Side-chain changes in an antibody Fv modelled against excinuclease ABC subunit C

Target, excinuclease ABC subunit C (Bacteroidota/Chlorobiota group; possibly a single domain): MNYFTYIIQSESTEKLYIGQTNNIQNRLLQHNSDISLSTKNKGPWKILFVKGFESRTEAILPEKKLKAFKNKQRILRWIELNSP

Starting Fv: VH: QVQLQQSDAELVKPGASVKISCKASGYTFSFNSMHWAKQKPEQGLEWIGYILPLVDEIKYNEKFKGKATLTADKSSSTAYMQLNSLTSEDSAVYFCKRYLFRHWGQGTTLTVSS VL: DIQMTQSPASLSVSVGETVTITCRASENINKWLAWYQQKQGKSPQLLVYAASLLKDGVPSRFSGSGSGTQYSLKINSLQSEDFGSYYCQHSKSFRLTFGGGTRLEIK

Predicted structure:
């Protein structure tokens, strides 16, 4: 049972969206089919970062930190430092 | 350590097809899109397309539609690019690279000669 | 697709000089820009990402700047190991494009 923190980029607007999920494949499909209100009409979306965790609590911490940045360059720096 | 290991150089005749491989290690292959680029001698880099293995999403540069076919094998963490109907214009070094601005393969030289 | 126009195409300079390479995008790419160095026979190596963030391990004599459609890579106090080709690349979308390149030759 895996939980994921993810960052996606809108191809149409270049804006970032940060989320967490227990099913990254389904969540990406939802974003790209305009079902999610938070990303509706801003697709298509492309993955920049995904990291799995054992619990939702662990996945929420990076999500909250990333959302608090409110700055694309800080997010991209974080991705560089936290990706293999 | 992340590595993108590409297949060896190829020498082929016009009209043939070739399949170039890019084996990824050191990261979760299926979550990252794999991009391909072409570099002719003494020329710049030209984007070919990408594949995102997680959902089998594939996009091509219009110039390479019909020329290139991208596939991926998640079980072996290997991306492939097949080039069809080869001509001398296809002679180049081909690179795989990880999206965003990350790792590059070492390049695969393709020589098409009669 | 977004066109990347890079200049100059080539440059011949001496060790110790300061070099500036520019890249113009055909539309606003909002700092979604990387700079690469490529030695002959090798793959490109990342220098700068997000227009101005230096990749860890790259010497501080390299710096990137710019916004909107105009971007620059600056090399202060050029060293002999800095010769080679330099490319910009946008990543505003997954449909990447590269600048035409700058060949930097050391006198």
């Amino acid at each position: 049972m895996n939980y994921f923190t993810y960052i996606i980029q809108s191809e149409s607007t270049e804006k970032l969206y940060i989320g967490q999920t227990n099913n990254i494949q389904n969540r990406l499909l939802q974003h790209n089919s305009d079902i999610s209100l938070s990303t509706k009409n801003k697709g298509p979306w492309k993955i920049l970062f995904v990291k799995g965790f054992e619990s939702r609590t662990e996945a929420i911490l990076p999500e909250k930190k990333l959302k608090a940045f409110k700055n694309k360059q800080r997010i991209l720096r974080w991705i560089e430092l936290n990706s293999p | 350590q992340v590595q993108l290991q590409q297949s060896d150089a190829e020498l082929v005749k016009p009209g043939a097809s070739v399949k170039i491989s890019c084996k990824a290690s050191g990261y979760t292959f299926s979550f990252n899109s794999m991009h391909w680029a072409k570099q002719k001698p003494e020329q710049g880099l030209e984007w070919i397309g990408y594949i995102l293995p997680l959902v089998d999403e594939i996009k091509y540069n219009e110039k390479f539609k019909g020329k290139a076919t991208l596939t991926a094998d998640k079980s072996s963490s290997t991306a492939y690019m097949q080039l069809n109907s080869l001509t001398s214009e296809d002679s180049a070094v081909y690179f795989c690279k990880r999206y965003l601005f990350r790792h590059w393969g070492q390049g695969t030289t393709l020589t098409v000669s009669s | 697709d977004i066109q990347m126009t890079q200049s100059p195409a080539s440059l011949s300079v001496s060790v110790g000089e300061t070099v500036t390479i520019t890249c113009r995008a055909s539309e606003n790419i909002n700092k979604w820009l990387a700079w690469y160095q490529q030695k002959q026979g090798k793959s490109p190596q990342l220098l700068v990402y997000a227009a101005s963030l230096l990749k860890d391990g790259v010497p501080s004599r390299f710096s990137g700047s710019g916004s909107g459609t105009q971007y620059s890579l600056k090399i202060n106090s050029l060293q002999s190991e800095d010769f080679g080709s330099y490319y910009c690349q946008h990543s505003k979308s997954f449909r990447l494009t590269f600048g035409g390149g700058t060949r930097l030759e050391i006198k």

The site spans a strand-and-loop surface (Gln9 to Leu16, Pro44 to Val50), helical stretches around Leu28 and Leu76, and the C-terminal Pro84. Antibody residues are marked VH or VL and numbered sequentially along each chain; unmarked residues are the target's. All structures and binding effects are computed and await experimental testing. Each mutant is compared with the reference, the best design so far.

1. VL N30D and K92Y replace CDR-L1 and CDR-L3 residues that both touch Glu14, the asparagine through a hydrogen bond. The mutant ranks worse and cannot be placed reliably. Adding an acid and removing a base beside a glutamate may be electrostatically costly.

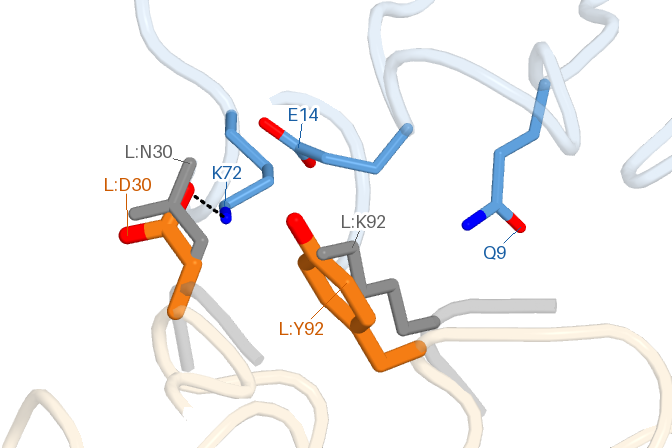
VL N30D and K92Y near Gln9, Glu14 and Lys72, with old side chains gray, new ones orange and target residues blue. Here and below, any dashes link polar atoms that lie close in one sampled model; the description keeps to bonds found in a majority of the models.

2. VH L52F alters a CDR-H2 leucine that grazes Leu28 and Ile47, while VH F101R replaces a CDR-H3 ring lying against Glu80. By the model, this mutant is far less likely to bind. Its pose is uncertain, leaving the cause unresolved.

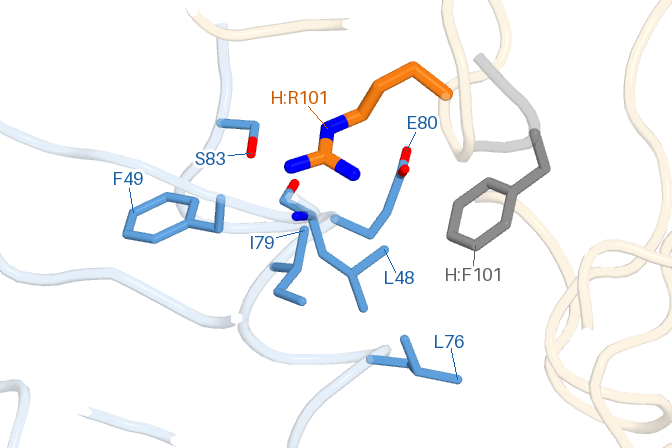
VH F101R overlaid on the reference pose, near Leu76, Ile79 and Glu80.

3. VL K92S, S93D and F94Y alter CDR-L3 where it meets Glu14, Glu11 and Lys46, respectively. The combination ranks far worse, with no dependable pose. The loop becomes more negative beside two glutamates, a plausible mismatch.

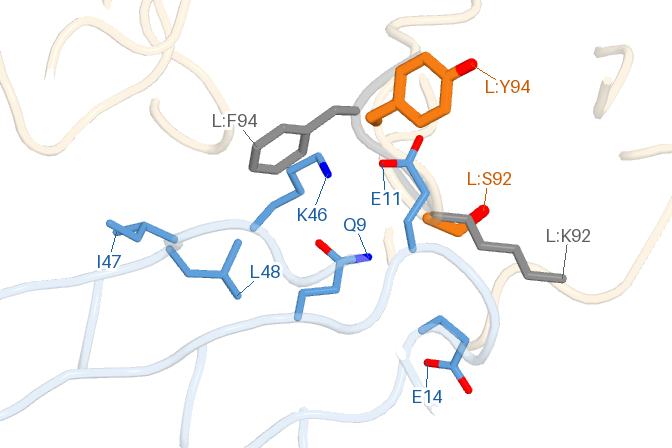
VL F94Y and K92S overlaid on the reference pose, near Glu11, Glu14 and Lys46.

4. VH L54I, VL K31D and VL K92R affect contacts with Ile24 and Gln25, with Gln73 (marginally), and with Gln9 and Glu14, respectively. The set is predicted to stabilize the complex and becomes the reference. VL Arg92 adds hydrogen bonds to the Glu11 and Ser12 backbone, and VH Ile54 a backbone bond to Gln25. VL Asp31 makes no lasting contact, and VL Asn30 loses its bond to Glu14. Arginine's multiple donors may suit this loop, though no change is isolated.

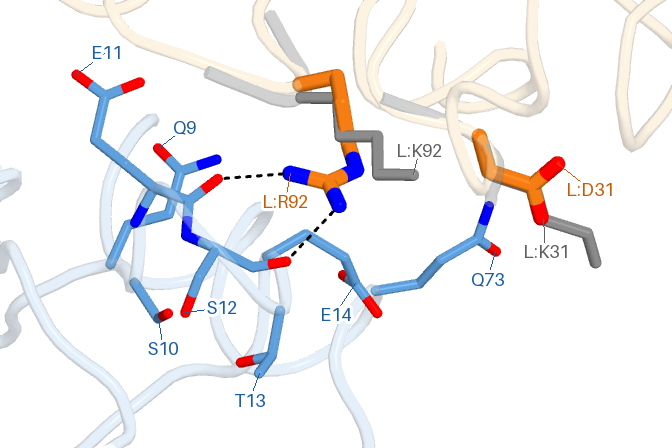
VL K92R and K31D with the Gln9 to Glu14 segment and Gln73.

5. VH G26I alters a glycine skimming Pro84, VH F31L a CDR-H1 ring against Phe4, Ile24 and Val50, and VL R92S the arginine just introduced. The result is computed to be strongly unfavorable. VH Ile26 rests on Pro84, but VH Leu31 retains only Phe4 and VL Ser92 loses the loop hydrogen bonds. Both replacements probably lack the necessary reach.

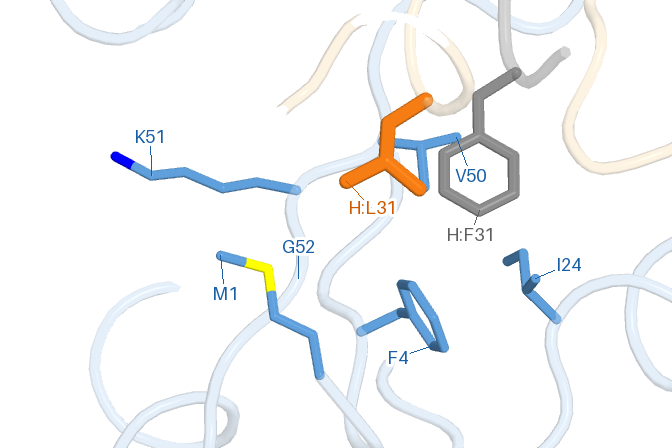
VH F31L beside Phe4, Ile24 and Val50.

6. VH R102H replaces an arginine loosely adjoining Glu80, Ser83 and Pro84; VL A50M enlarges a CDR-L2 residue whose backbone bonds to Gln73. The pair ranks far worse and yields no trustworthy placement. Methionine may crowd the helix, while histidine gives up most of the positive charge near Glu80.

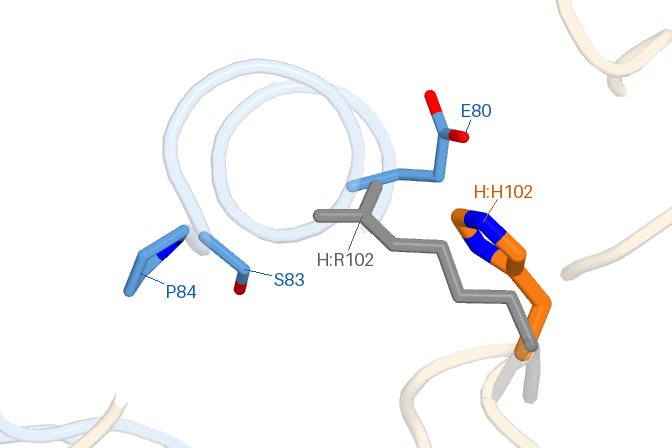
VH R102H overlaid on the reference pose, near Glu80, Ser83 and Pro84.

7. VL W32F changes a tryptophan that touches Gln9, Leu16, Leu48, Lys72 and Leu76 and hydrogen-bonds to Glu14. It comes with VL L53S, against Gln73 and Arg77, and VL F94S, against Glu11 and Lys46. Binding is much less likely by the model, which settles on no clear pose. Losing nonpolar surface at all three positions, along with the indole NH, is a likely cause.

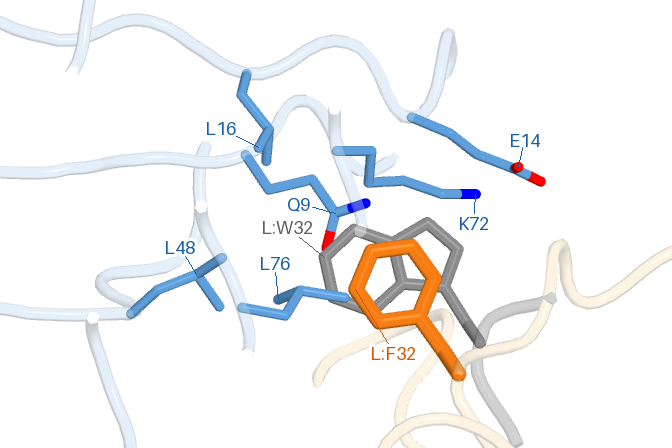
VL W32F among Gln9, Glu14, Leu16, Leu48, Lys72 and Leu76.

8. VH F31I and VL A50V revisit the ring on the Phe4, Ile24 and Val50 patch and the alanine beside Gln73. They are predicted to destabilize the complex greatly, and the pose is unreliable. As in mutants 5 and 6, an aliphatic chain may cover the patch poorly, or added bulk may obstruct the helix.

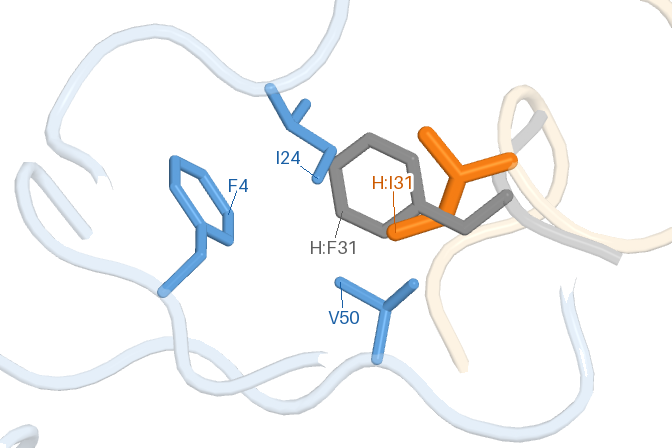
VH F31I with Phe4, Ile24 and Val50.

9. VH V55F enlarges a valine touching Leu28 and Leu29; VH Y99W replaces a CDR-H3 tyrosine that contacts Leu48 and hydrogen-bonds to Gln9. This mutant ranks far worse. The new rings add contacts with Gln25 and Lys46, respectively, but Gln9 loses its bonds to VH position 99 and the CDR-L3 backbone. The extra bulk apparently does not compensate for that polar network.

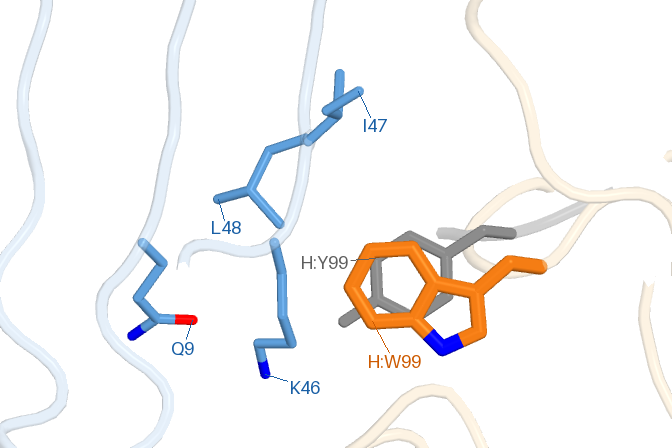
VH Y99W beside Gln9, Lys46 and Leu48.

10. VH Y99F removes the hydroxyl of the tyrosine bonded to Gln9, and VH L100N replaces a leucine against Leu48. The computed effect is highly unfavorable, without a well-defined pose. Loss of the Gln9 bond would fit mutant 9, although a polar amide beside Leu48 could also be responsible.

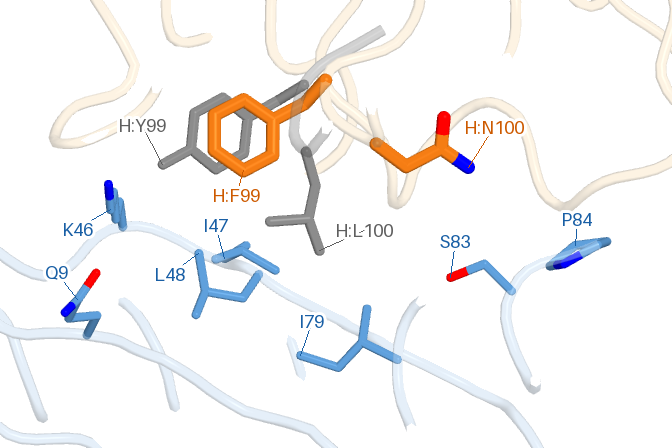
VH Y99F and L100N near Gln9, Lys46 and Leu48.

11. VH L52Y changes a leucine now only brushing Leu28, and VL N30R an asparagine contacting Glu14 and Lys72. The mutant is more likely to bind, by the model, and is the new reference. VH Tyr52 lies against Leu28 and Lys46 and hydrogen-bonds to the Ile47 backbone, while VH Phe31 leaves Phe4. VL Arg30 keeps the earlier contacts. The tyrosine plausibly fills unused space, and arginine's charge may suit Glu14.

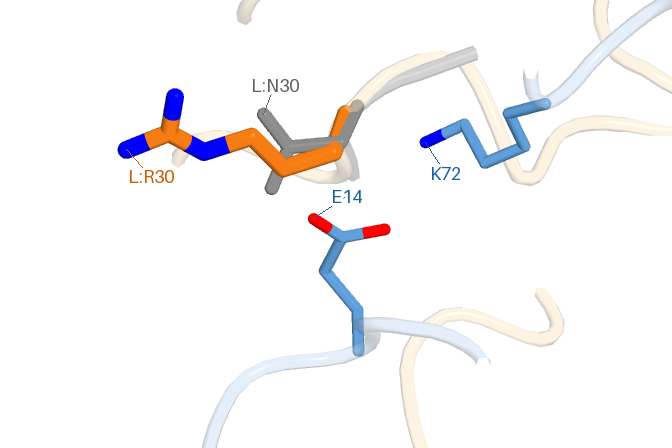
VL N30R with Glu14 and Lys72.

12. VH Y52Q replaces that tyrosine, VL Y49D a framework ring against Arg77 and Glu80, and VL R92Y the arginine bonded to Glu11 and Ser12. Together they rank worse. The pose shifts: VH Gln52 touches only Ile47, VL Asp49 disengages, and VL Tyr92 contacts Gln9 and Glu14 without the loop bonds. Any of these losses could contribute.

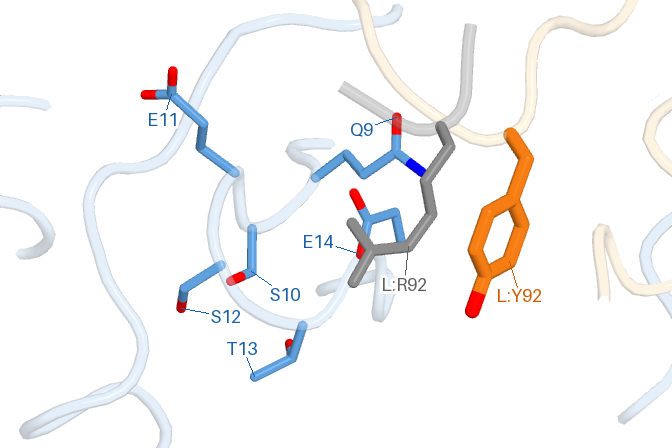
VL R92Y along the Gln9 to Glu14 segment.

13. VH F101A truncates a ring now only grazing Leu76 and Ile79, and VL S93N alters a contact with Glu11. The pair is predicted to destabilize the complex. VH Ala101 makes no stable contact, and VL Asn93 stays against Glu11. VL Arg30 gains a salt bridge with Glu14, but bonds from VH Arg98 to Pro84 and VL Ser91 to Gln9 disappear, suggesting an indirect effect.

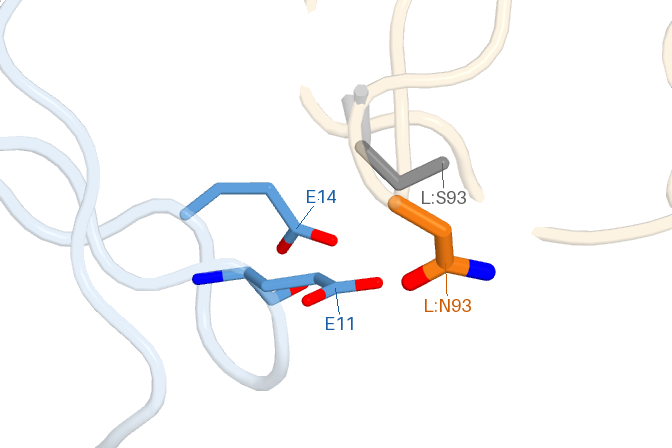
VL S93N near Glu11 and Glu14.

14. VH Y52F removes the hydroxyl of the tyrosine bonded to Ile47; VH R102D reverses the charge of an arginine now salt-bridged to Glu80. The outcome is computed to be unfavorable. VH Phe52 touches only Ile47, and VH Asp102 has no persistent partner, although VL gains bonds to Glu80. The hydroxyl may anchor the ring, and Glu80 would be expected to repel aspartate.

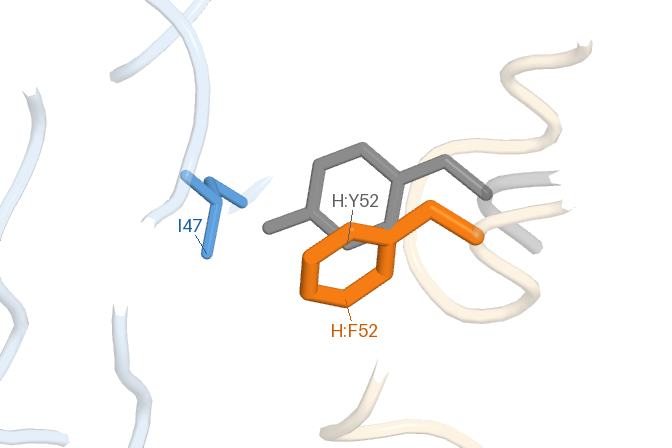
VH Y52F beside Ile47, with the reference overlaid on the mutant's pose.

15. VH N32H changes a CDR-H1 asparagine with slight contact to Ile47, and VL S52T a serine hydrogen-bonded to Gln73. The mutant ranks better and takes over as the reference. VH His32 lightly touches Ile47, Leu48 and Val50, while VL Thr52 loses the bond. These contacts do not explain the gain. CDR-H3 may sit better, as VH Tyr99 and VH Arg102 add contacts and VH His103 replaces VH Arg98 in bonding to Pro84.

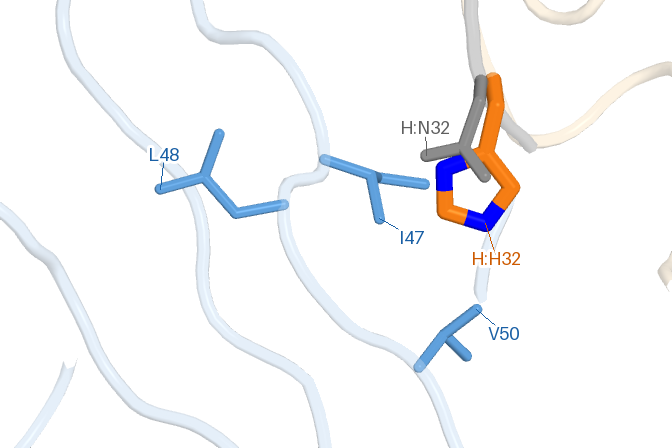
VH N32H near Ile47, Leu48 and Val50.

16. VH Y52L restores the starting leucine where tyrosine engages Leu28, Lys46 and Ile47; VL L53I alters a leucine spanning Gln73 and Arg77. The model finds binding far less likely. VH Leu52 makes no sustained contact, and VL Ile53 keeps only Gln73. Losing the tyrosine's ring and hydrogen bond probably matters, though the branching change may also contribute.

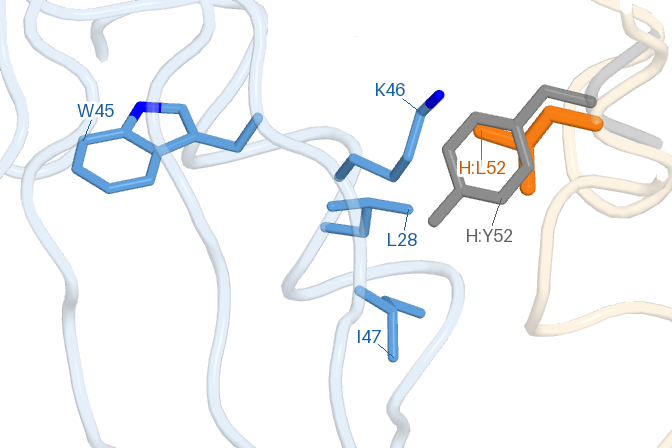
VH Y52L with Leu28, Trp45, Lys46 and Ile47.

Mutant 15 is the best design, ranking far better than the start with a confidently predicted interface. It carries VH N32H, L52Y and L54I, and VL N30R, K31D, S52T and K92R.

Final Fv: VH: QVQLQQSDAELVKPGASVKISCKASGYTFSFHSMHWAKQKPEQGLEWIGYIYPIVDEIKYNEKFKGKATLTADKSSSTAYMQLNSLTSEDSAVYFCKRYLFRHWGQGTTLTVSS VL: DIQMTQSPASLSVSVGETVTITCRASENIRDWLAWYQQKQGKSPQLLVYAATLLKDGVPSRFSGSGSGTQYSLKINSLQSEDFGSYYCQHSRSFRLTFGGGTRLEIK

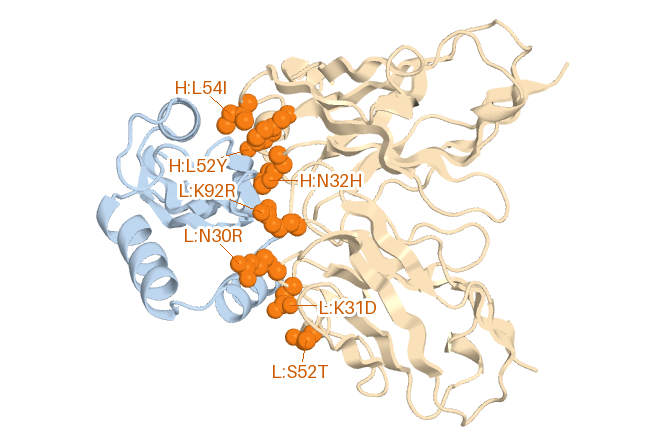
The final complex, with the target pale blue, the Fv pale orange and side chains that differ from the start as orange spheres.

Because the changes always came in groups, single-position preferences are inferences. The predictions favor aromatic residues over the strands: VL Trp32 across Leu16, Leu48 and Leu76, VH Phe31 on Ile24 and Val50, and VL Phe94 beside Lys46. They favor tyrosine where a ring can also hydrogen-bond, at VH 52 to Ile47 and VH 99 to Gln9. Arginine suits VL 30, VL 92 and VH 102, facing the Glu11 to Glu14 loop and Glu80. Leucine is preferred at VH 100 against Leu48, and VL Tyr49 and VL Leu53 cover the Arg77 helix. The predictions argue against adding acids beside the glutamates, enlarging VL Ala50, shrinking the aromatic contacts, or trading the Gln9 hydrogen bonds for bulk.